Interviewer: Let's open on the starting design, an 87-residue minibinder against an OsmC family peroxiredoxin from Alphaproteobacteria. Here are the two sequences.
Target: MTKSNDDGAPRPQALVAGDLDDAGALNGRAGASEFSIGGGRAAGANPYELLSASLAACTAMTIRFQARRRKFPLSHVEVAVSYHHGGDGGRDSFERSITLEGNLGDDERAQLMQAANMCPVGRTLGLSADIRTNDNVSGGPAASYDDDLSELSIPNIDPD
Starting binder: NPPSARVRATFEEAMKLAAEEDEDEDGSGVYAFPYGIEIGDEVGLSSDEKRELIQAIAERLREDIDDEEDLVALDELTALWLAYVRN

Predicted starting complex, target first:
């Protein structure tokens, strides 16, 4: 359980916390937004829904900015994202379905669809990332778990 | 502090390429940000220099925007790119 960071360091971009005795839901914050994770079907989003929402949000924000910048007559944008586990060692994927409403010509529509590919979250998901892990032990040296994914014991599942 | 010569050169090139992509004299923030990062990576900008670059691009785009909703949209997009280059 983490308390507020009082050492002057910036707050983390996201925090999820909960007690083991809680009824299953974790409490989350991303920026100024609060949300629940887990706790059963009605309690909150699962992590892949949040990952999909992040890609959807970034895509919609990028499209909307381009439309505003270029003064294209976009009246509504929807971005739906589905996640697919790769299976058999294949690569995971996200499928993005974009709906653009408004009095848009073919060229304007094409430019907005192209803009969807300029979102930074999409670039991040398309690249490998390092995940570094630290044990925040109060009053003691912090443990480092650099390259944790390379040290994971993979279940005996046929990766082919 | 004023941007280093490398940051300024990267900024100018990114804005020029973005304008060519959109056929827009002022360039587009949609393209200027990723083009800036691509050039910045090529020339070896640090994370701090990339943040400075993103801020410079945003400042330039801000000059062409007078609608409050469009300024909010620019700020939101800028924050995404700042998070992308965050050290």
């Amino acid at each position: 359980m983490t308390k507020s960071n009082d050492d002057g360091a910036p707050r983390p971009q996201a925090l999820v916390a909960g007690d083991l005795d809680d009824a299953g839901a974790l409490n989350g914050r991303a920026g100024a937004s609060e949300f629940s994770i887990g706790g059963g079907r009605a309690a909150g989003a699962n992590p892949y829904e949040l990952l999909s929402a992040s890609l959807a949000a970034c895509t919609a924000m990028t499209i909307r900015f381009q439309a505003r910048r270029r003064k294209f007559p976009l009246s509504h944008v929807e971005v739906a994202v589905s996640y697919h586990h790769g299976g058999d060692g294949g690569r995971d994927s996200f499928e993005r379905s974009i709906t653009l409403e408004g009095n848009l010509g073919d060229d304007e529509r094409a430019q907005l669809m192209q803009a969807a590919n300029m979102c930074p979250v999409g670039r991040t998901l398309g690249l490998s990332a390092d995940i570094r892990t630290n044990d925040n032990v109060s009053g003691g040296p912090a443990a480092s778990y650099d390259d944790d994914l390379s040290e994971l014991s993979i279940p005996n599942i046929d990766p082919d | 502090n004023p941007p280093s010569a490398r940051v300024r050169a990267t900024f100018e090139e990114a804005m020029k390429l973005a304008a060519e992509e959109d056929e827009d004299e002022d360039g587009s923030g949609v393209y200027a940000f990723p083009y800036g990062i691509e050039i910045g990576d090529e020339v070896g900008l640090s994370s701090d220099e990339k943040r400075e670059l993103i801020q410079a691009i945003a400042e330039r785009l801000r000059e062409d925007i007078d609608d409050e909703e469009d300024l909010v949209a620019l700020d939101e997009l800028t924050a995404l790119w700042l998070a992308y280059v965050r050290n």
How does the binder sit?

Designer: It lies across helices of the target that offer two kinds of surface. One is a run of positive charge, Arg68, Arg69 and Arg70, with Arg64 and Arg123 nearby. The binder meets it with acids: Asp22, Asp24, Glu69, Asp70 and Glu76. The other is greasy, built around the target's Met61, Phe65, Met118 and Pro120, and it is covered by the binder's Val30, Leu74, Leu77, Leu80, Trp81 and Tyr84. All of this, the structures as well as the binding outcomes, is estimated by computer from predicted interfaces; none of it has been measured.

Interviewer: Start with Glu69, on the binder's helix 4. Is the E69D variant worse at binding than the baseline?

Designer: No, the two are predicted to be comparable, so Glu69 stays. Glu69 forms a salt bridge with the target's Arg68, and Asp69 keeps it while also packing against that arginine. The negative charge is probably what matters here, and both residues carry it.

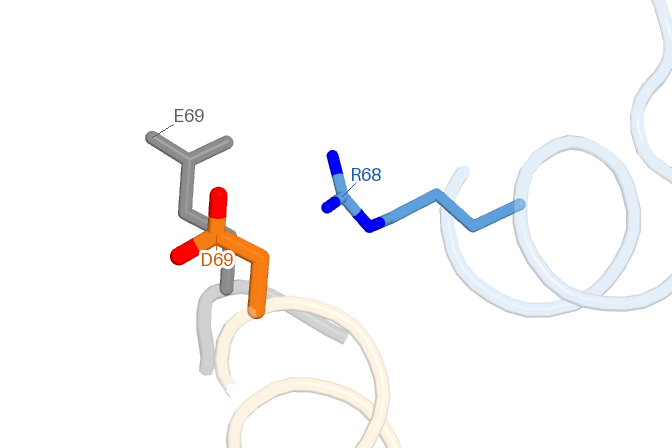
Close-up of E69D near the target's Arg68, with the old side chain in gray, the new one in orange and the target in blue. Only one of the repeated predictions is pictured each time, with dashes for its possible hydrogen bonds; the text follows the consensus of the predictions, so the two can differ.

Interviewer: Asp22 is on helix 1, facing Arg70. What's D22E likely to do to binding?

Designer: Likely enhance it, so Glu22 joins the baseline. Asp22 has a salt bridge and a backbone hydrogen bond to Arg70, plus a hydrogen bond to Gln66. In the new model, Glu22 makes backbone hydrogen bonds to Arg70 and Gln111 instead. Nearby, Tyr31 gains a hydrogen bond to the backbone of Gln111, and Ile65 now packs on Phe65. The gain may come from those neighbors, since Glu22's own side chain shows no new contact.

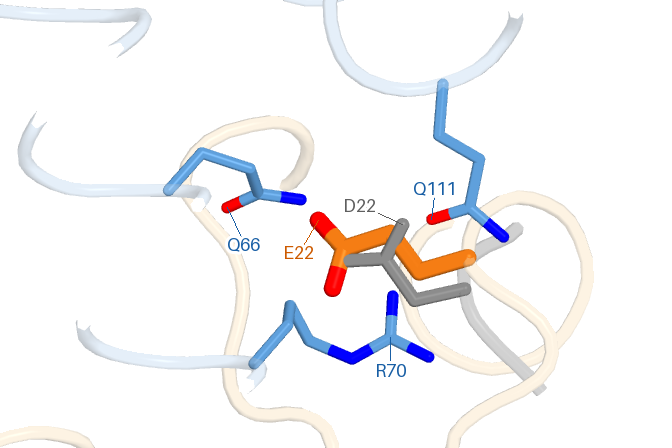
Close-up of D22E with the target's Gln66, Arg70 and Gln111.

Interviewer: When you have a moment, I'd like to know how the L77A variant compares with the baseline in its affinity for the target.

Designer: It is predicted to match the baseline closely, and Leu77 is kept. This helix 4 leucine packs on the target's Met61, Thr62 and Phe65; the smaller Ala77 reaches only Phe65. Elsewhere, Glu22 trades its backbone hydrogen bonds for a salt bridge with Arg70, and Ser28 picks up a hydrogen bond to Gln66. Those polar gains may offset the lost packing.

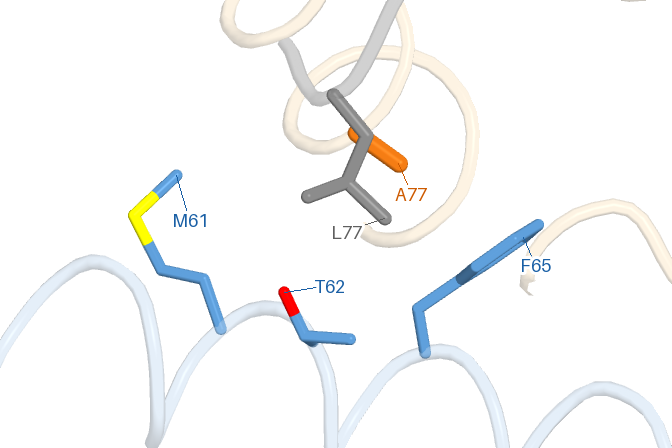
Close-up of L77A with the target's Met61, Thr62 and Phe65.

Interviewer: If the binder carried V30F on helix 2 and I65L in a loop, would its binding to the target get stronger?

Designer: No, it is expected to weaken, so neither mutation is kept. Val30 packs on Thr62, Phe65, Gln66 and Met118 and makes a backbone hydrogen bond to Gln66. Phe30 still packs there, adding Ala115, but that hydrogen bond is gone. Leu65 loses Phe65 and keeps only Arg69. The larger ring may sit less easily at position 30, though the two mutations came together and can't be separated.

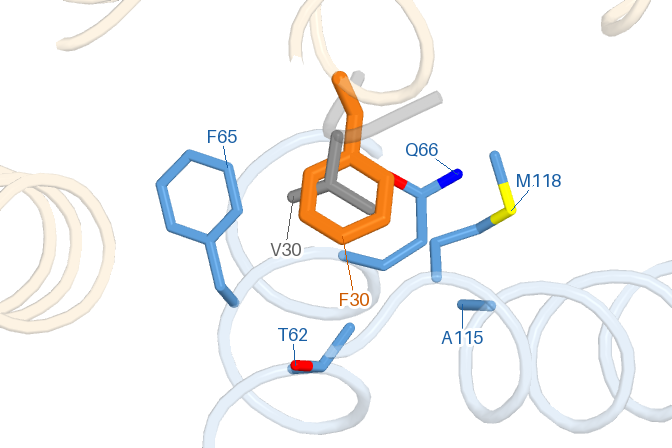
Close-up of V30F with the target's Thr62, Phe65, Gln66, Ala115 and Met118.

Interviewer: Trp81 is on helix 4. Is the W81Y variant worse at binding than the baseline?

Designer: Yes, it's predicted to be worse, and Trp81 stays. The tryptophan packs on Met118, Cys119, Pro120 and Arg123. Tyr81 packs only on Pro120, although its side chain adds a hydrogen bond to the backbone of Met118. The smaller ring probably covers too little of this greasy surface for one polar contact to make up the difference.

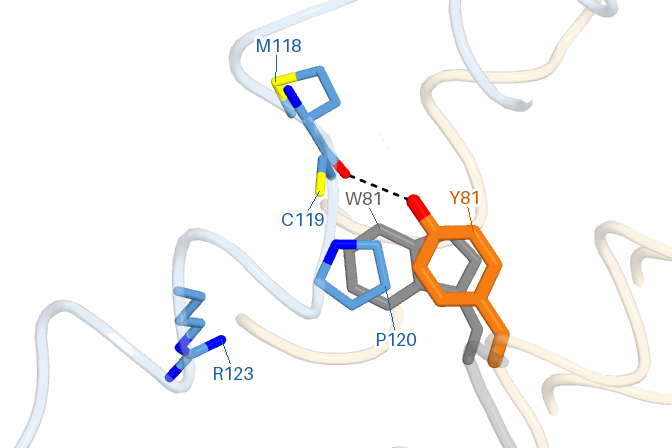
Close-up of W81Y with the target's Met118, Cys119, Pro120 and Arg123.

Interviewer: Back to position 22. What's E22T likely to do to binding?

Designer: Likely nothing, so the baseline keeps Glu22. Thr22 loses the backbone hydrogen bonds to Arg70 and Gln111 and simply packs on Gln111. Leu80, some way off, also loses its contact with Pro120. With so little predicted change, a negative charge at position 22 doesn't look essential.

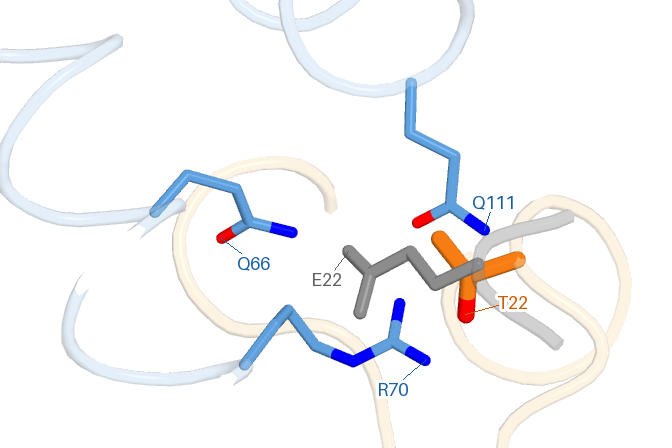
Close-up of E22T with the target's Gln66, Arg70 and Gln111.

Interviewer: I'd also like to know how a design with both E22P and D24E compares with the baseline in affinity.

Designer: It falls short of the baseline in predicted affinity, and both mutations are dropped. Pro22 has no lasting contact with the target. Asp24, in the loop, packs on Arg70 and forms a salt bridge with it, whereas Glu24 only grazes that arginine. Tyr31 also loses its hydrogen bond to the backbone of Gln111. Proline can't donate a backbone hydrogen bond, which may hurt here, but the share due to D24E is unknown.

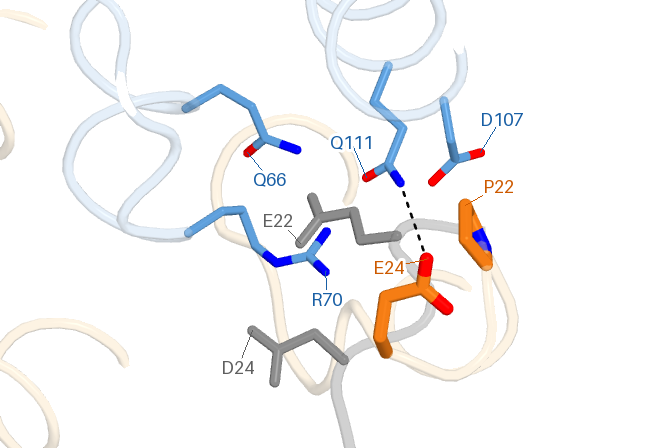
Close-up of E22P and D24E with the target's Gln66, Arg70, Asp107 and Gln111.

Interviewer: If the binder carried L80F and W81L, side by side on helix 4, would its binding get stronger?

Designer: No, it is predicted to weaken heavily, and the baseline is unchanged. Leu80 packs on Met61 and Pro120, beside Trp81 on its own greasy patch. With both changed, the model no longer places the binder reliably, so the new contacts can't be read. Losing the broad tryptophan ring is a plausible cause, but the pair doesn't show which mutation does the damage.

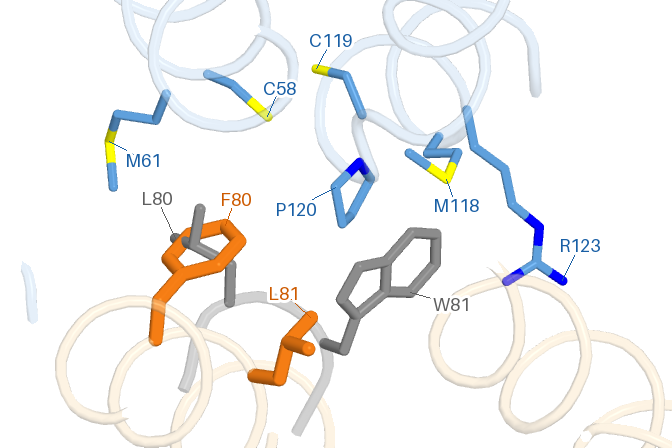
Close-up of L80F and W81L with the target's Cys58, Met61, Met118, Cys119, Pro120 and Arg123.

Interviewer: Is the L77M variant worse at binding than the baseline?

Designer: No, it's predicted to be better, and Met77 joins the baseline. Met77 packs on the same target residues as Leu77: Met61, Thr62 and Phe65. The differences lie around it. Glu22 and Glu76 gain salt bridges with Arg70 and Arg64, and Tyr84 gains a hydrogen bond to Arg123, while Glu22's backbone hydrogen bonds go. Position 77's own contacts don't explain the gain.

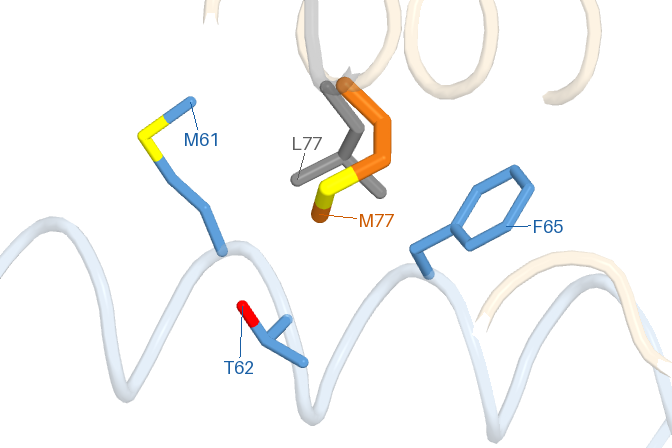
Close-up of L77M with the target's Met61, Thr62 and Phe65.

Interviewer: What are L61K, on helix 3, and E69Q, on helix 4, likely to do to binding together?

Designer: Likely enhance it, and both are carried forward. Position 61 only brushes the target's Phe65 and Arg69, before and after. At position 69, the salt bridge with Arg68 becomes a hydrogen bond from Gln69. Ser28 also gains a backbone hydrogen bond to Arg69. A polar side chain seems sufficient at position 69, but the gain can't be assigned to either mutation.

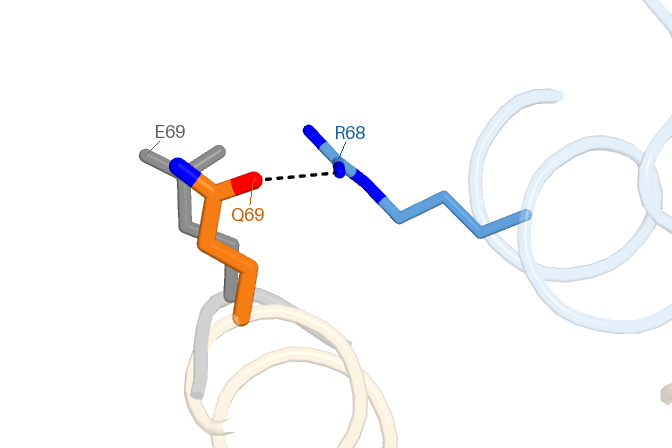
Close-up of E69Q with the target's Arg68.

Interviewer: When you can, tell me how a design with E23W and R86T, both in loops, compares with the baseline.

Designer: It falls short in predicted affinity, and neither is kept. Glu23 hardly meets Arg70, while Trp23 packs on Ala110, Gln111 and Gln114 and makes backbone hydrogen bonds to Gln66 and Arg70. Against that, Glu22 loses its hydrogen bonds to Gln66 and Arg70, and Thr86 loses Arg86's contact with Gln13. The bulky tryptophan may disturb its neighbors, though R86T could share the blame.

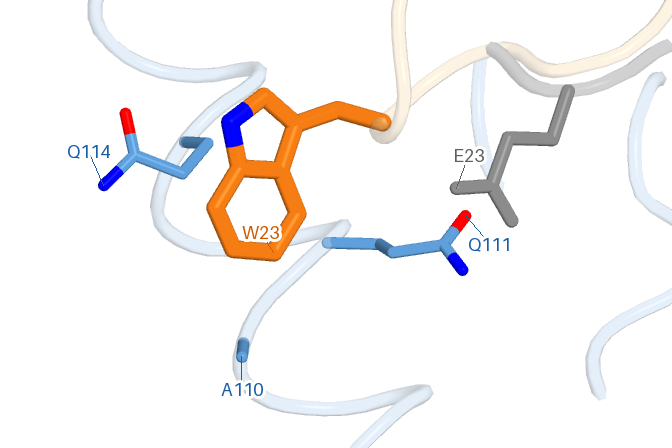
Close-up of E23W with the target's Ala110, Gln111 and Gln114, the old binder laid onto the new pose.

Interviewer: If the binder carried A73L and R86Q, would its binding to the target get stronger?

Designer: No, it is expected to stay about the same, so the baseline stands. On helix 4, Leu73 packs on Arg64 and Arg68, where Ala73 makes only light contact. Gln86 loses the hydrogen bond to Gln13 and just grazes it, and Gln69 loses its hydrogen bond to Arg68. The added packing and lost polar contacts may cancel out.

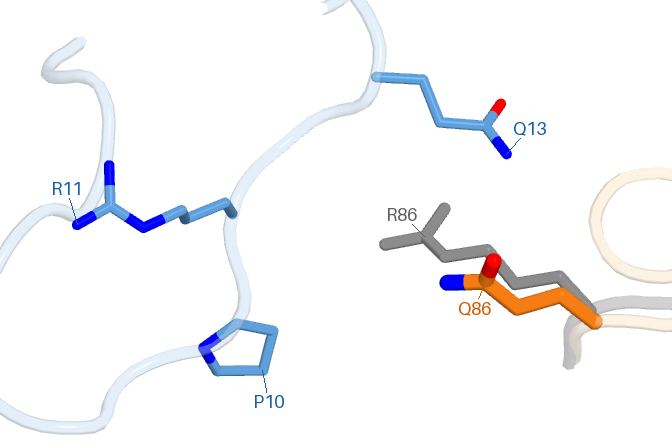
Close-up of R86Q with the target's Pro10, Arg11 and Gln13.

Interviewer: Pro34 is within helix 2. Is the P34A variant worse at binding than the baseline?

Designer: No, it's predicted to be better, and Ala34 joins the baseline. Both residues pack on Met118. Nearby, Glu22 gains a backbone hydrogen bond to Gln111 and Tyr31 packs on that same glutamine, while Gln69 loses its bond to Arg68. Alanine generally suits a helix better than proline, which may let this one settle more comfortably.

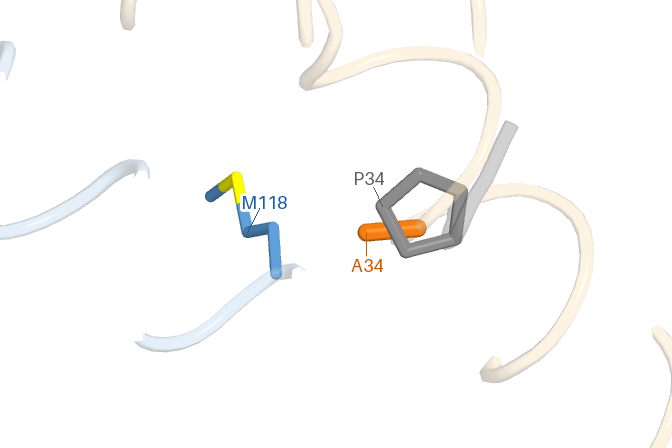
Close-up of P34A with the target's Met118.

Interviewer: What are I37M and Y84H likely to do to binding as a pair?

Designer: Likely nothing, so neither is adopted. Met37 packs on Arg123 just as Ile37 does. On helix 4, His84 keeps Tyr84's packing on Pro120 and Arg123 and its hydrogen bond to Arg123, and adds one to Thr124. Both rings are aromatic and polar, which may be why they're interchangeable.

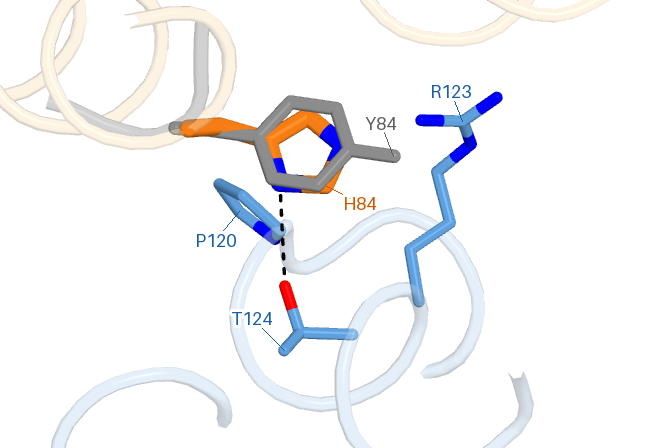
Close-up of Y84H with the target's Pro120, Arg123 and Thr124.

Interviewer: I'd like to know how E23D combined with L80F compares with the baseline in affinity.

Designer: It falls short in the predictions, and the baseline is unchanged. Asp23 gains a backbone hydrogen bond to Arg70. Phe80, however, gives up Leu80's contacts with Cys58 and Pro120 for Met61, and Met77 loses its own hold on Met61. Arg86 also lets go of Gln13. The larger ring may be crowding its neighbors, but E23D isn't ruled out.

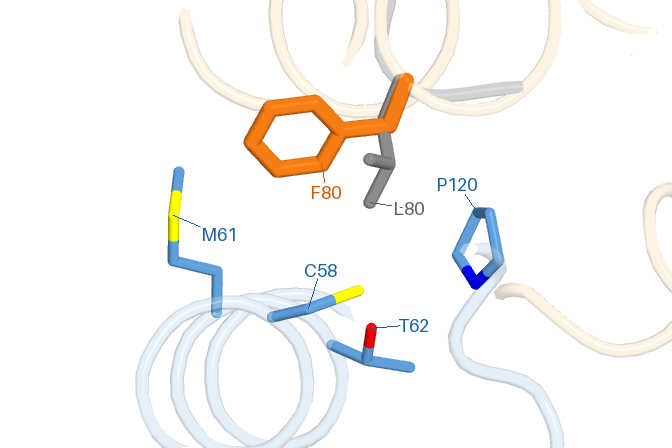
Close-up of L80F with the target's Cys58, Met61, Thr62 and Pro120.

Interviewer: If the binder carried Y84H alone, would its binding get stronger?

Designer: No, it is predicted to stay about the same, and Tyr84 remains. His84 again keeps the packing and the Arg123 hydrogen bond, and adds one to Thr124. That extra bond brings no predicted benefit, and the contacts don't say why.

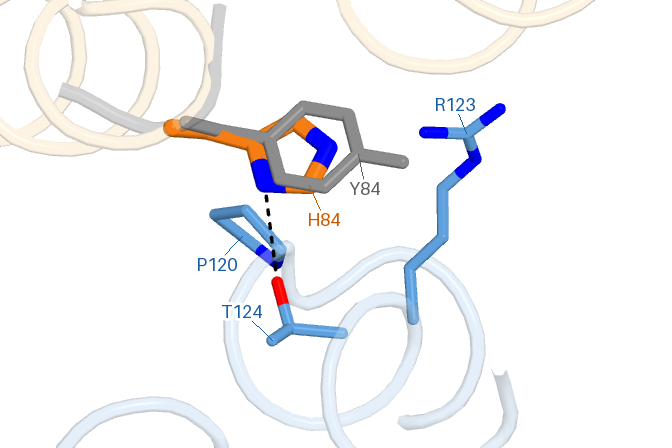
Close-up of Y84H with the target's Pro120, Arg123 and Thr124.

Interviewer: Is the V30A variant worse at binding than the baseline?

Designer: No, they're predicted to be comparable, and Val30 stays. Ala30 keeps Phe65 and the backbone hydrogen bond to Gln66 but loses Thr62 and Met118, and Trp81 loses Met118 too. A small residue seems to be enough here.

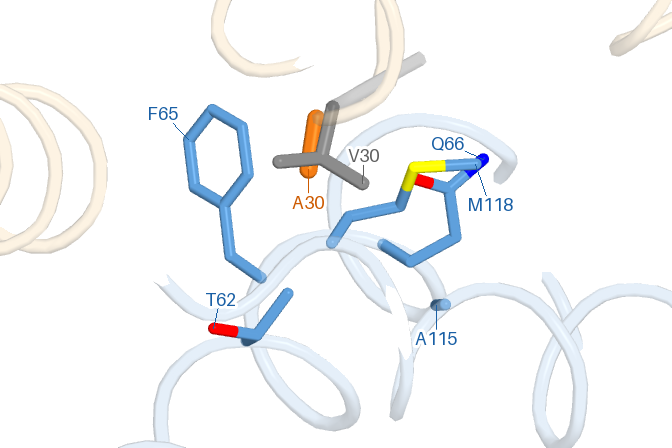
Close-up of V30A with the target's Thr62, Phe65, Gln66, Ala115 and Met118.

Interviewer: So which design comes out on top?

Designer: The one carrying D22E, L77M, L61K, E69Q and P34A. It is predicted to bind far better than the starting design.
Best design: NPPSARVRATFEEAMKLAAEEEEDEDGSGVYAFAYGIEIGDEVGLSSDEKRELIQAIAERKREDIDDEQDLVALDEMTALWLAYVRN

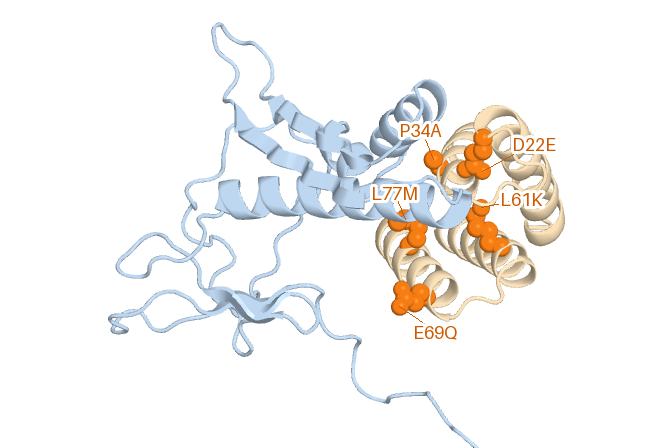
The whole complex, target in pale blue and binder in pale orange, with side chains that differ from the start as orange spheres.

Interviewer: What does this target want from a binder?

Designer: The predictions favor a broad aromatic at position 81, over Met118 and Pro120; tyrosine there is too little. Keep leucine at 80, since both designs with phenylalanine there did worse, though each carried a second mutation. At 77, methionine is favored over leucine, and alanine was tolerated in place of leucine. Position 30 accepts valine or alanine; phenylalanine is doubtful. Position 84 takes tyrosine or histidine beside Arg123.

Facing the arginines, keep Asp24 near Arg70 and an acid or glutamine at 69 near Arg68. At 22, glutamate is favored over aspartate, threonine does as well as glutamate, and proline is suspect. Alanine is favored over proline at 34. Be wary of tryptophan at 23 and of losing the Gln13 contact at 86, although those two were only tested together. And don't simply add up contacts: several designs gained some and were still predicted to bind no better.